Designing a minibinder against a thioredoxin family protein

The target is a thioredoxin family protein from Zhenhengia yiwuensis, possibly just one domain of it.

Target sequence: MQEVTTKEQIQDELNGHEMVVLYFTGSTCGACQAIRSKLEAMLRTYPYVKGIEVNGMKWPHIAADYGVFTLPIFILFVRAKEVVRESKHVNLLNFEERILRYQSMLEE

The binder is a helical minibinder of 84 residues.

Starting sequence: MKKEVKKELKKIVKKALKAAKESDDEVAVVKQFARDVLKALKKYGVPKDDLLEKARFMVVLNGGDDVDKRDKFIDAAEKIVLAN

Computed backbone of the complex, before any changes:
Amino acid sequence: MQEVTTKEQIQDELNGHEMVVLYFTGSTCGACQAIRSKLEAMLRTYPYVKGIEVNGMKWPHIAADYGVFTLPIFILFVRAKEVVRESKHVNLLNFEERILRYQSMLEE
Amino acid sequence: MKKEVKKELKKIVKKALKAAKESDDEVAVVKQFARDVLKALKKYGVPKDDLLEKARFMVVLNGGDDVDKRDKFIDAAEKIVLAN
């Protein structure tokens, strides 16, 4: 999963891909690493979704700009619009279902 | 969902988003949007959940960049539709 370190890089990825998952993580969060691995495995099933990550502990001003005040957070963007966000207490199956639903609606 | 239902819903969403830009009375806009959705539900006989999911999708993709305002708008309209 590509790490980005600036708001400009985030915007470039949002504008360059129809569906983007933005993952805010911390460098020392053990649960974040397990969740990151699960997210990467899921994204291999959906090659039309671009995954990017930001270290929210290293770049707290970027996290704050996206309204991220707890870690980890996954945010799905469709055509550069935020459509859903989920925290570590959320089942990745629900997040995956949202990816499938939005992809289906884009093809309609 | 059939093309005619999608087309009608698109008109309803476009009208509501335009009204939200032009009106100071957010409650009136939400109520009118909900009434338009309820009328479409009766006209086409589609399940509420299906129509509301599509309405949320259209509002998300065609609304402004203020996620909180956008989501509060569609959440409020859904409450009215589900209550009636």

The site on the target comprises helical residues R98, R101, Y102, M105 and L106, strand residues V78, K81 and V83, and loop residues R79, A80 and E108. All structures and binding effects here are computed, and none has been tested experimentally.

Every substitution is in the binder. Each design is built on and compared with the running best, initially the starting sequence, which the modelling cannot place reliably on the target.

Judge the K6->N, E53->D, K54->N, L61->E variant: does predicted binding drop?

Result: Yes, it drops. Position 6 is in helix 1 and the others are in helix 3. Together the substitutions remove two positive charges and make a hydrophobic position acidic. Neither version docks convincingly, so contacts cannot explain the loss.

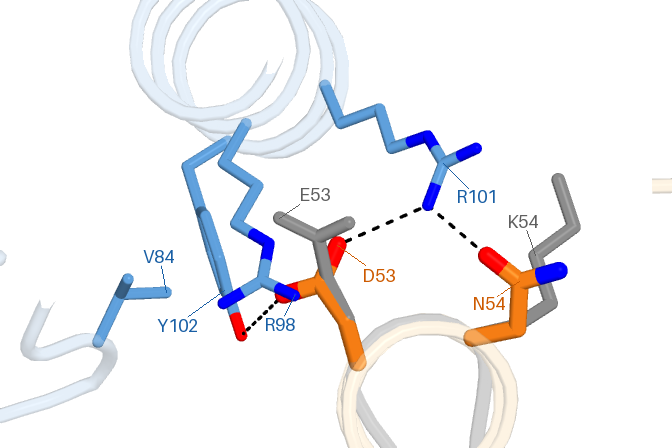
E53->D and K54->N near target V84, R98, R101 and Y102, with the old binder laid onto the new pose (old side chains gray, new ones orange, target residues blue). Dashes in these pictures mark polar contacts in a single prediction; the description keeps to bonds found in a majority of the models.

Do L61->M and R70->S leave predicted affinity intact?

Result: No, it falls. Helix 3 gets a more flexible hydrophobic side chain, and helix 4 loses a long, basic one. The binder's placement stays uncertain, as does the cause.

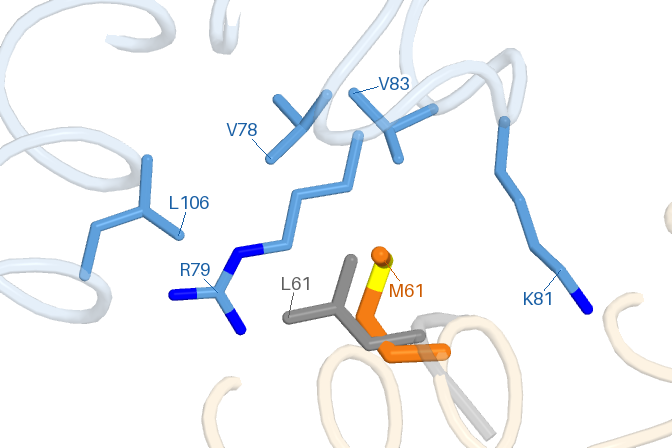
L61->M with target V78, R79, K81, V83 and L106.

Would F57->L with V59->I be a gain or a loss for modelled binding?

Result: A loss. Both helix 3 positions stay hydrophobic, one shrinking and one growing, and no dependable interface appears.

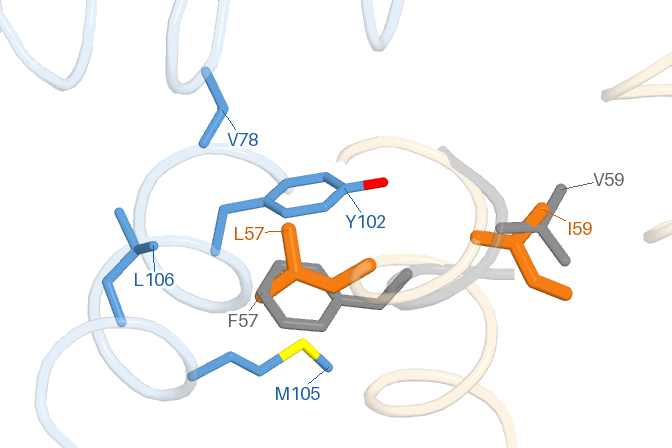
F57->L and V59->I with target V78, Y102, M105 and L106.

Does the K54->E, F57->K variant gain or lose predicted affinity?

Result: It loses affinity. On helix 3, one charge is reversed and an aromatic ring gives way to a charged chain. There is again no trustworthy complex to interpret.

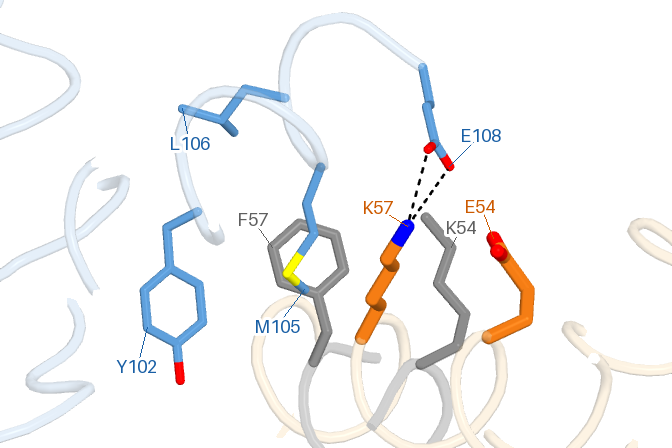
F57->K and K54->E with target Y102, M105, L106 and E108.

What do F57->L and L61->F do to computed affinity?

Result: They lower it. Moving the ring one turn along helix 3 keeps the composition the same and leaves the docking unresolved. The starting sequence remains the running best.

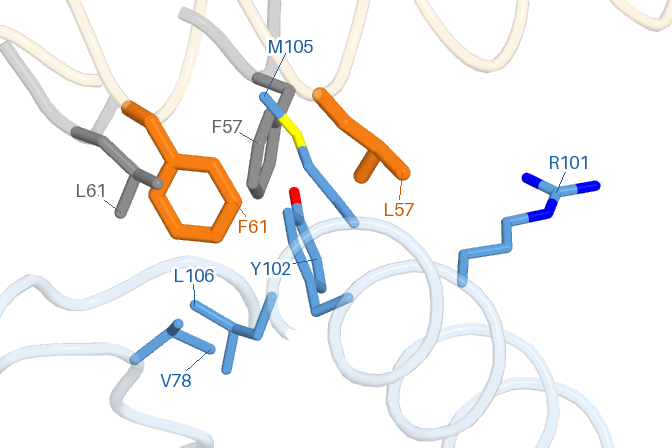
L61->F and F57->L with target V78, R101, Y102, M105 and L106.

Judge the E53->D, K54->R, I74->L variant: does predicted binding drop?

Result: No, it climbs, and a defined complex emerges. On helix 3, D53 lies against target R101 and forms a salt bridge with it. R54 rests on target M105 and pairs with target E108, a double role that suits arginine's long stem and charged tip. L74, in helix 4, makes no lasting contact.

The matched charges plausibly anchor the helix, though no substitution is isolated, and D53 also appeared in an earlier losing design. This becomes the running best.

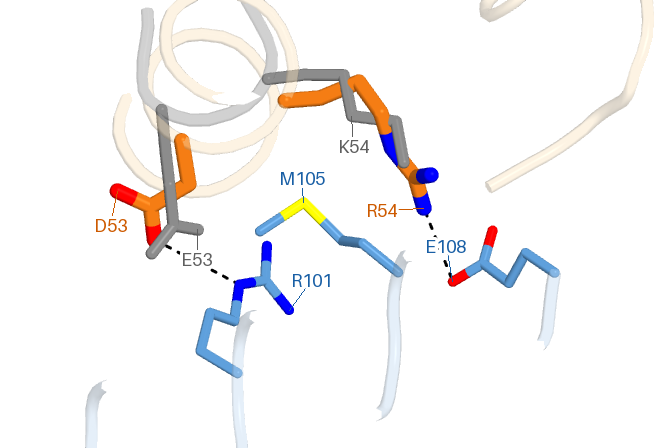
E53->D and K54->R with target R101, M105 and E108.

Do R54->V and F57->A leave predicted affinity intact?

Result: No, it falls steeply, and the binder's placement becomes unclear. Valine cannot reproduce R54's salt bridge to target E108. F57 covers target Y102, M105 and L106, a hydrophobic patch that alanine is probably too small to fill. Either change could be responsible.

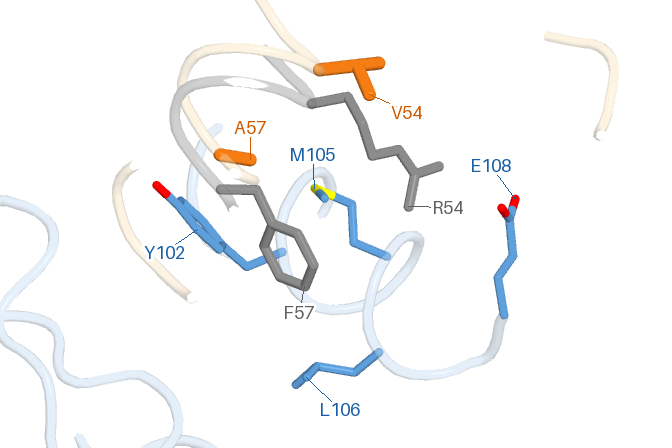
F57->A and R54->V with target Y102, M105, L106 and E108.

Would R56->Q with R70->E be a gain or a loss for modelled binding?

Result: A large loss, with no reliable docking. In the running best, R56 on helix 3 only grazes target Y102, while R70 hydrogen-bonds to the backbone of target E82. Glutamate may be unable to replace that bond, and it brings negative charge toward an acidic residue.

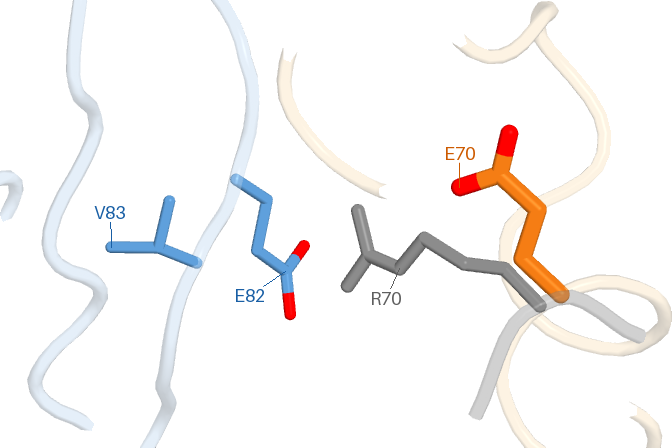
R70->E with target E82 and V83.

Does the M1->H, R56->I, L61->Y, R70->T variant gain or lose predicted affinity?

Result: It loses heavily, and no clear binding mode survives. M1, at the binder's tip, has no regular contact to give up. Both arginines are removed again, and L61, which sits against target V78, becomes a bulky tyrosine. Crowding there or the loss of R70's backbone bond could contribute.

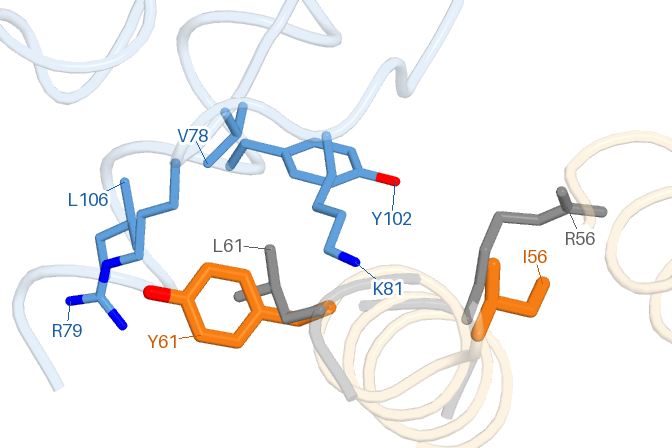
L61->Y and R56->I near target V78, R79, K81, Y102 and L106, with the variant laid onto the earlier pose.

What do V60->I and L61->M do to computed affinity?

Result: They raise it. I60, on helix 3, keeps valine's contact with target V83, while M61 retains target V78 and also reaches K81. Slightly longer hydrophobic side chains may fit this strand surface more closely. L61->M was part of a loss before the binder docked clearly, so its value may depend on its neighbours. Both substitutions carry forward.

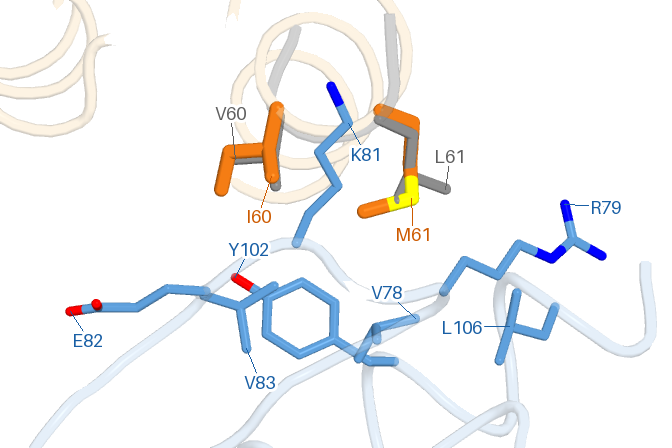
L61->M and V60->I with target V78, R79, K81, E82, V83, Y102 and L106.

Judge the M61->Q, G64->D variant: does predicted binding drop?

Result: No, it climbs, and the binder shifts. Q61 gives up methionine's contacts with target V78 and K81 and just brushes target R79. In the following loop, D64 loses glycine's faint contact with target K81. I60 leaves target V83, and the binder's G63 and D65 lose their bonds to target K81.

Meanwhile, D53 gains packing against target R98 and Y102 and a hydrogen bond to Y102. The benefit therefore seems to come from reseating the binder. This is the new running best.

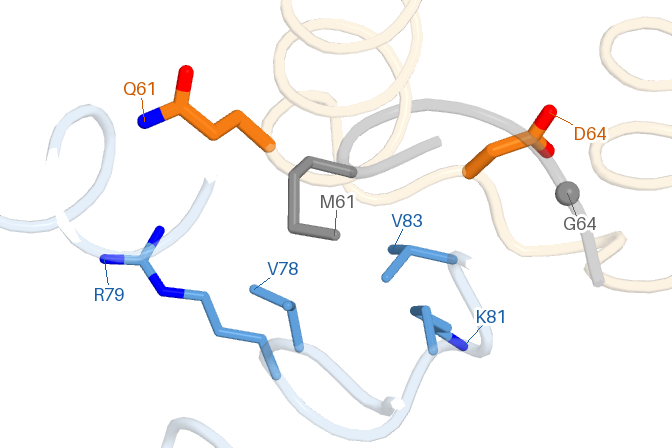
M61->Q and G64->D with target V78, R79, K81 and V83.

Do D53->E, R54->F, R56->S and D71->E leave predicted affinity intact?

Result: No, it drops sharply, and the docking turns unreliable. D53 bridges target R98 and R101 and bonds to Y102, an arrangement the longer glutamate may not fit. Phenylalanine at 54 cannot pair with target E108, and serine probably forfeits R56's packing on target V83. D71, in helix 4, has no stable contact to lose.

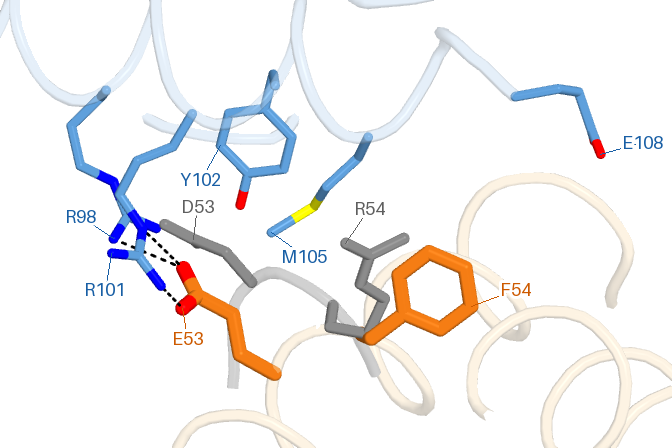
D53->E and R54->F with target R98, R101, Y102, M105 and E108.

Would R54->K with I60->V be a gain or a loss for modelled binding?

Result: A large loss, leaving no credible complex, although both substitutions are conservative. Lysine keeps the charge but may not match arginine's hold on target M105 and E108. Valine shortens a side chain that now leans on target K81. Preserving chemical class is apparently not enough for this pair.

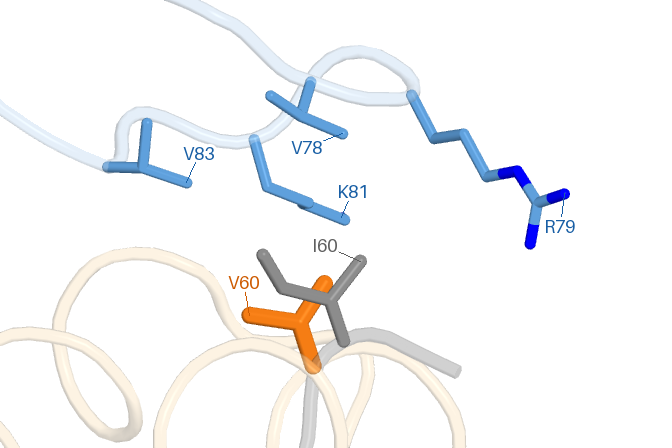
I60->V near target V78, R79, K81 and V83, with the variant laid onto the earlier pose.

Does the D53->K, R54->K, R70->L, F73->Q variant gain or lose predicted affinity?

Result: It loses a great deal, along with any settled placement. Lysine at 53 likely repels target R98 and R101, where aspartate attracts them, and R54 is replaced again. Removing R70's positive charge from beside target K81 does not rescue the design. F73, in helix 4, has no consistent target contact.

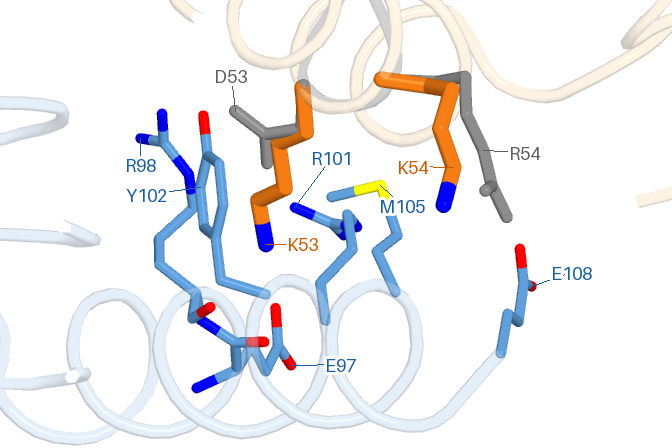
D53->K and R54->K near target E97, R98, R101, Y102, M105 and E108, with the variant laid onto the earlier pose.

What do D49->E, F57->V, D64->G and D71->N do to computed affinity?

Result: They raise it, and the binder shifts again. V57 touches target Y102, M105 and L106 just as phenylalanine does, so this patch does not require a ring. Unlike D71, N71 engages the target, bonding to the A80 backbone and lying against K81. Position 49, on helix 3, trades a glancing contact with target R101 for one with R98, and position 64 stays clear of the target.

Elsewhere, D50 gains a backbone hydrogen bond to target R101, while D53 stops packing on target R98 and V67 leaves target K81. R56 moves near the like charges of target K81 and R98. All four substitutions carry forward, with the credit undivided.

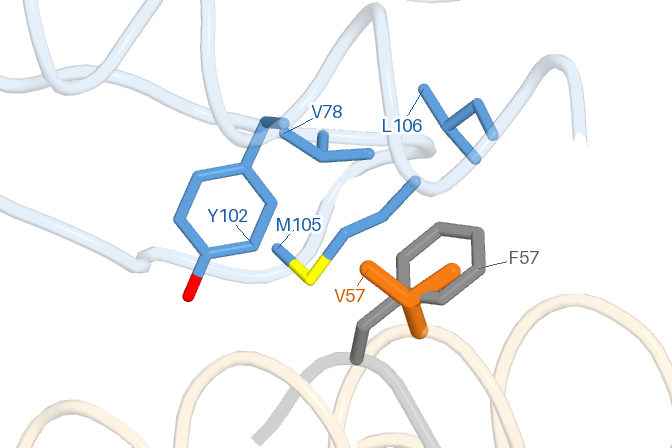
F57->V with target V78, Y102, M105 and L106.

Judge the E49->D, D50->K, D53->I, Q61->L variant: does predicted binding drop?

Result: Yes, it drops steeply, and the binder no longer docks clearly. Isoleucine cannot make D53's salt bridges or its hydrogen bond to target Y102, and K50 adds positive charge near target R101. Leucine cannot supply the side-chain hydrogen bond that Q61 appears to give the backbone of target L106. E49's contact is marginal, so the other changes are likelier causes.

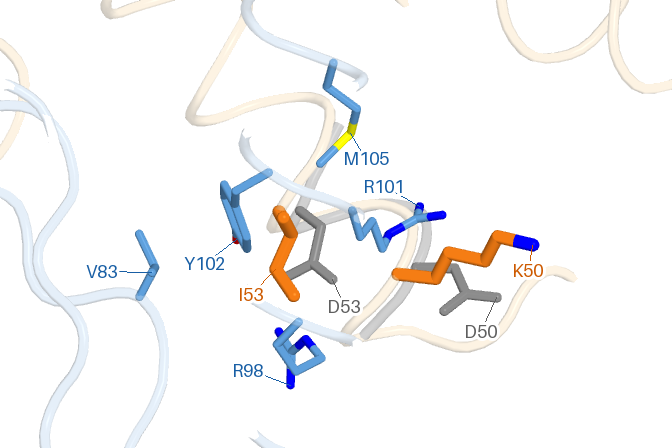
D53->I and D50->K near target V83, R98, R101, Y102 and M105, with the variant laid onto the earlier pose.

The best design overall carries D49->E, E53->D, K54->R, F57->V, V60->I, L61->Q, D71->N and I74->L. It is predicted to bind far better than the start, through a confidently modelled interface.

Final sequence: MKKEVKKELKKIVKKALKAAKESDDEVAVVKQFARDVLKALKKYGVPKEDLLDRARVMVIQNGGDDVDKRNKFLDAAEKIVLAN

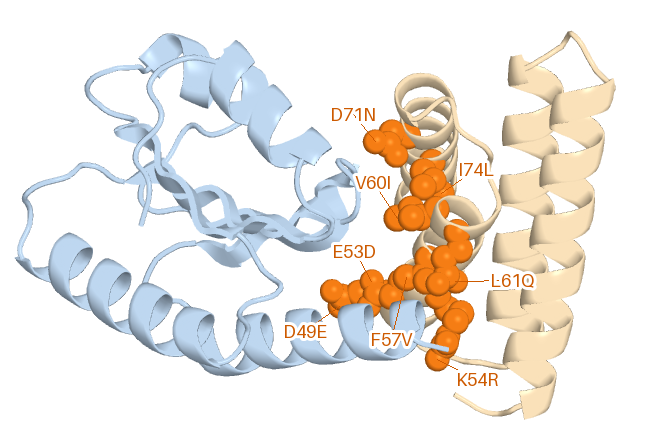
The final complex, with the target pale blue, the binder pale orange and side chains that differ from the start as orange spheres.

What does this target want from a binder? The predictions favor a helix with matched charges beside hydrophobic contacts, though every substitution was tested in combination. Position 53 favors a short acid, aspartate, to engage target R98, R101 and Y102. Position 54 favors arginine, spanning target M105 and E108. Position 57 suits valine or phenylalanine against target Y102, M105 and L106, and position 60 suits isoleucine against target V78, R79 and K81. Glutamine at 61 offers a hydrogen bond to the target's L106 backbone.

In the model, helix 4 completes the interface. R70 and N71 bond to the backbones of target R79 and A80, while L74 lies against target K81 and the acidic D75 and E78 pair with it.

The predictions argue against replacing D53 or R54, even conservatively, and against alanine at 57 or positive charge facing the target's helical arginines. R56 and R70 also seem worth keeping despite nearby like charges, since every design that removes either is predicted to bind worse.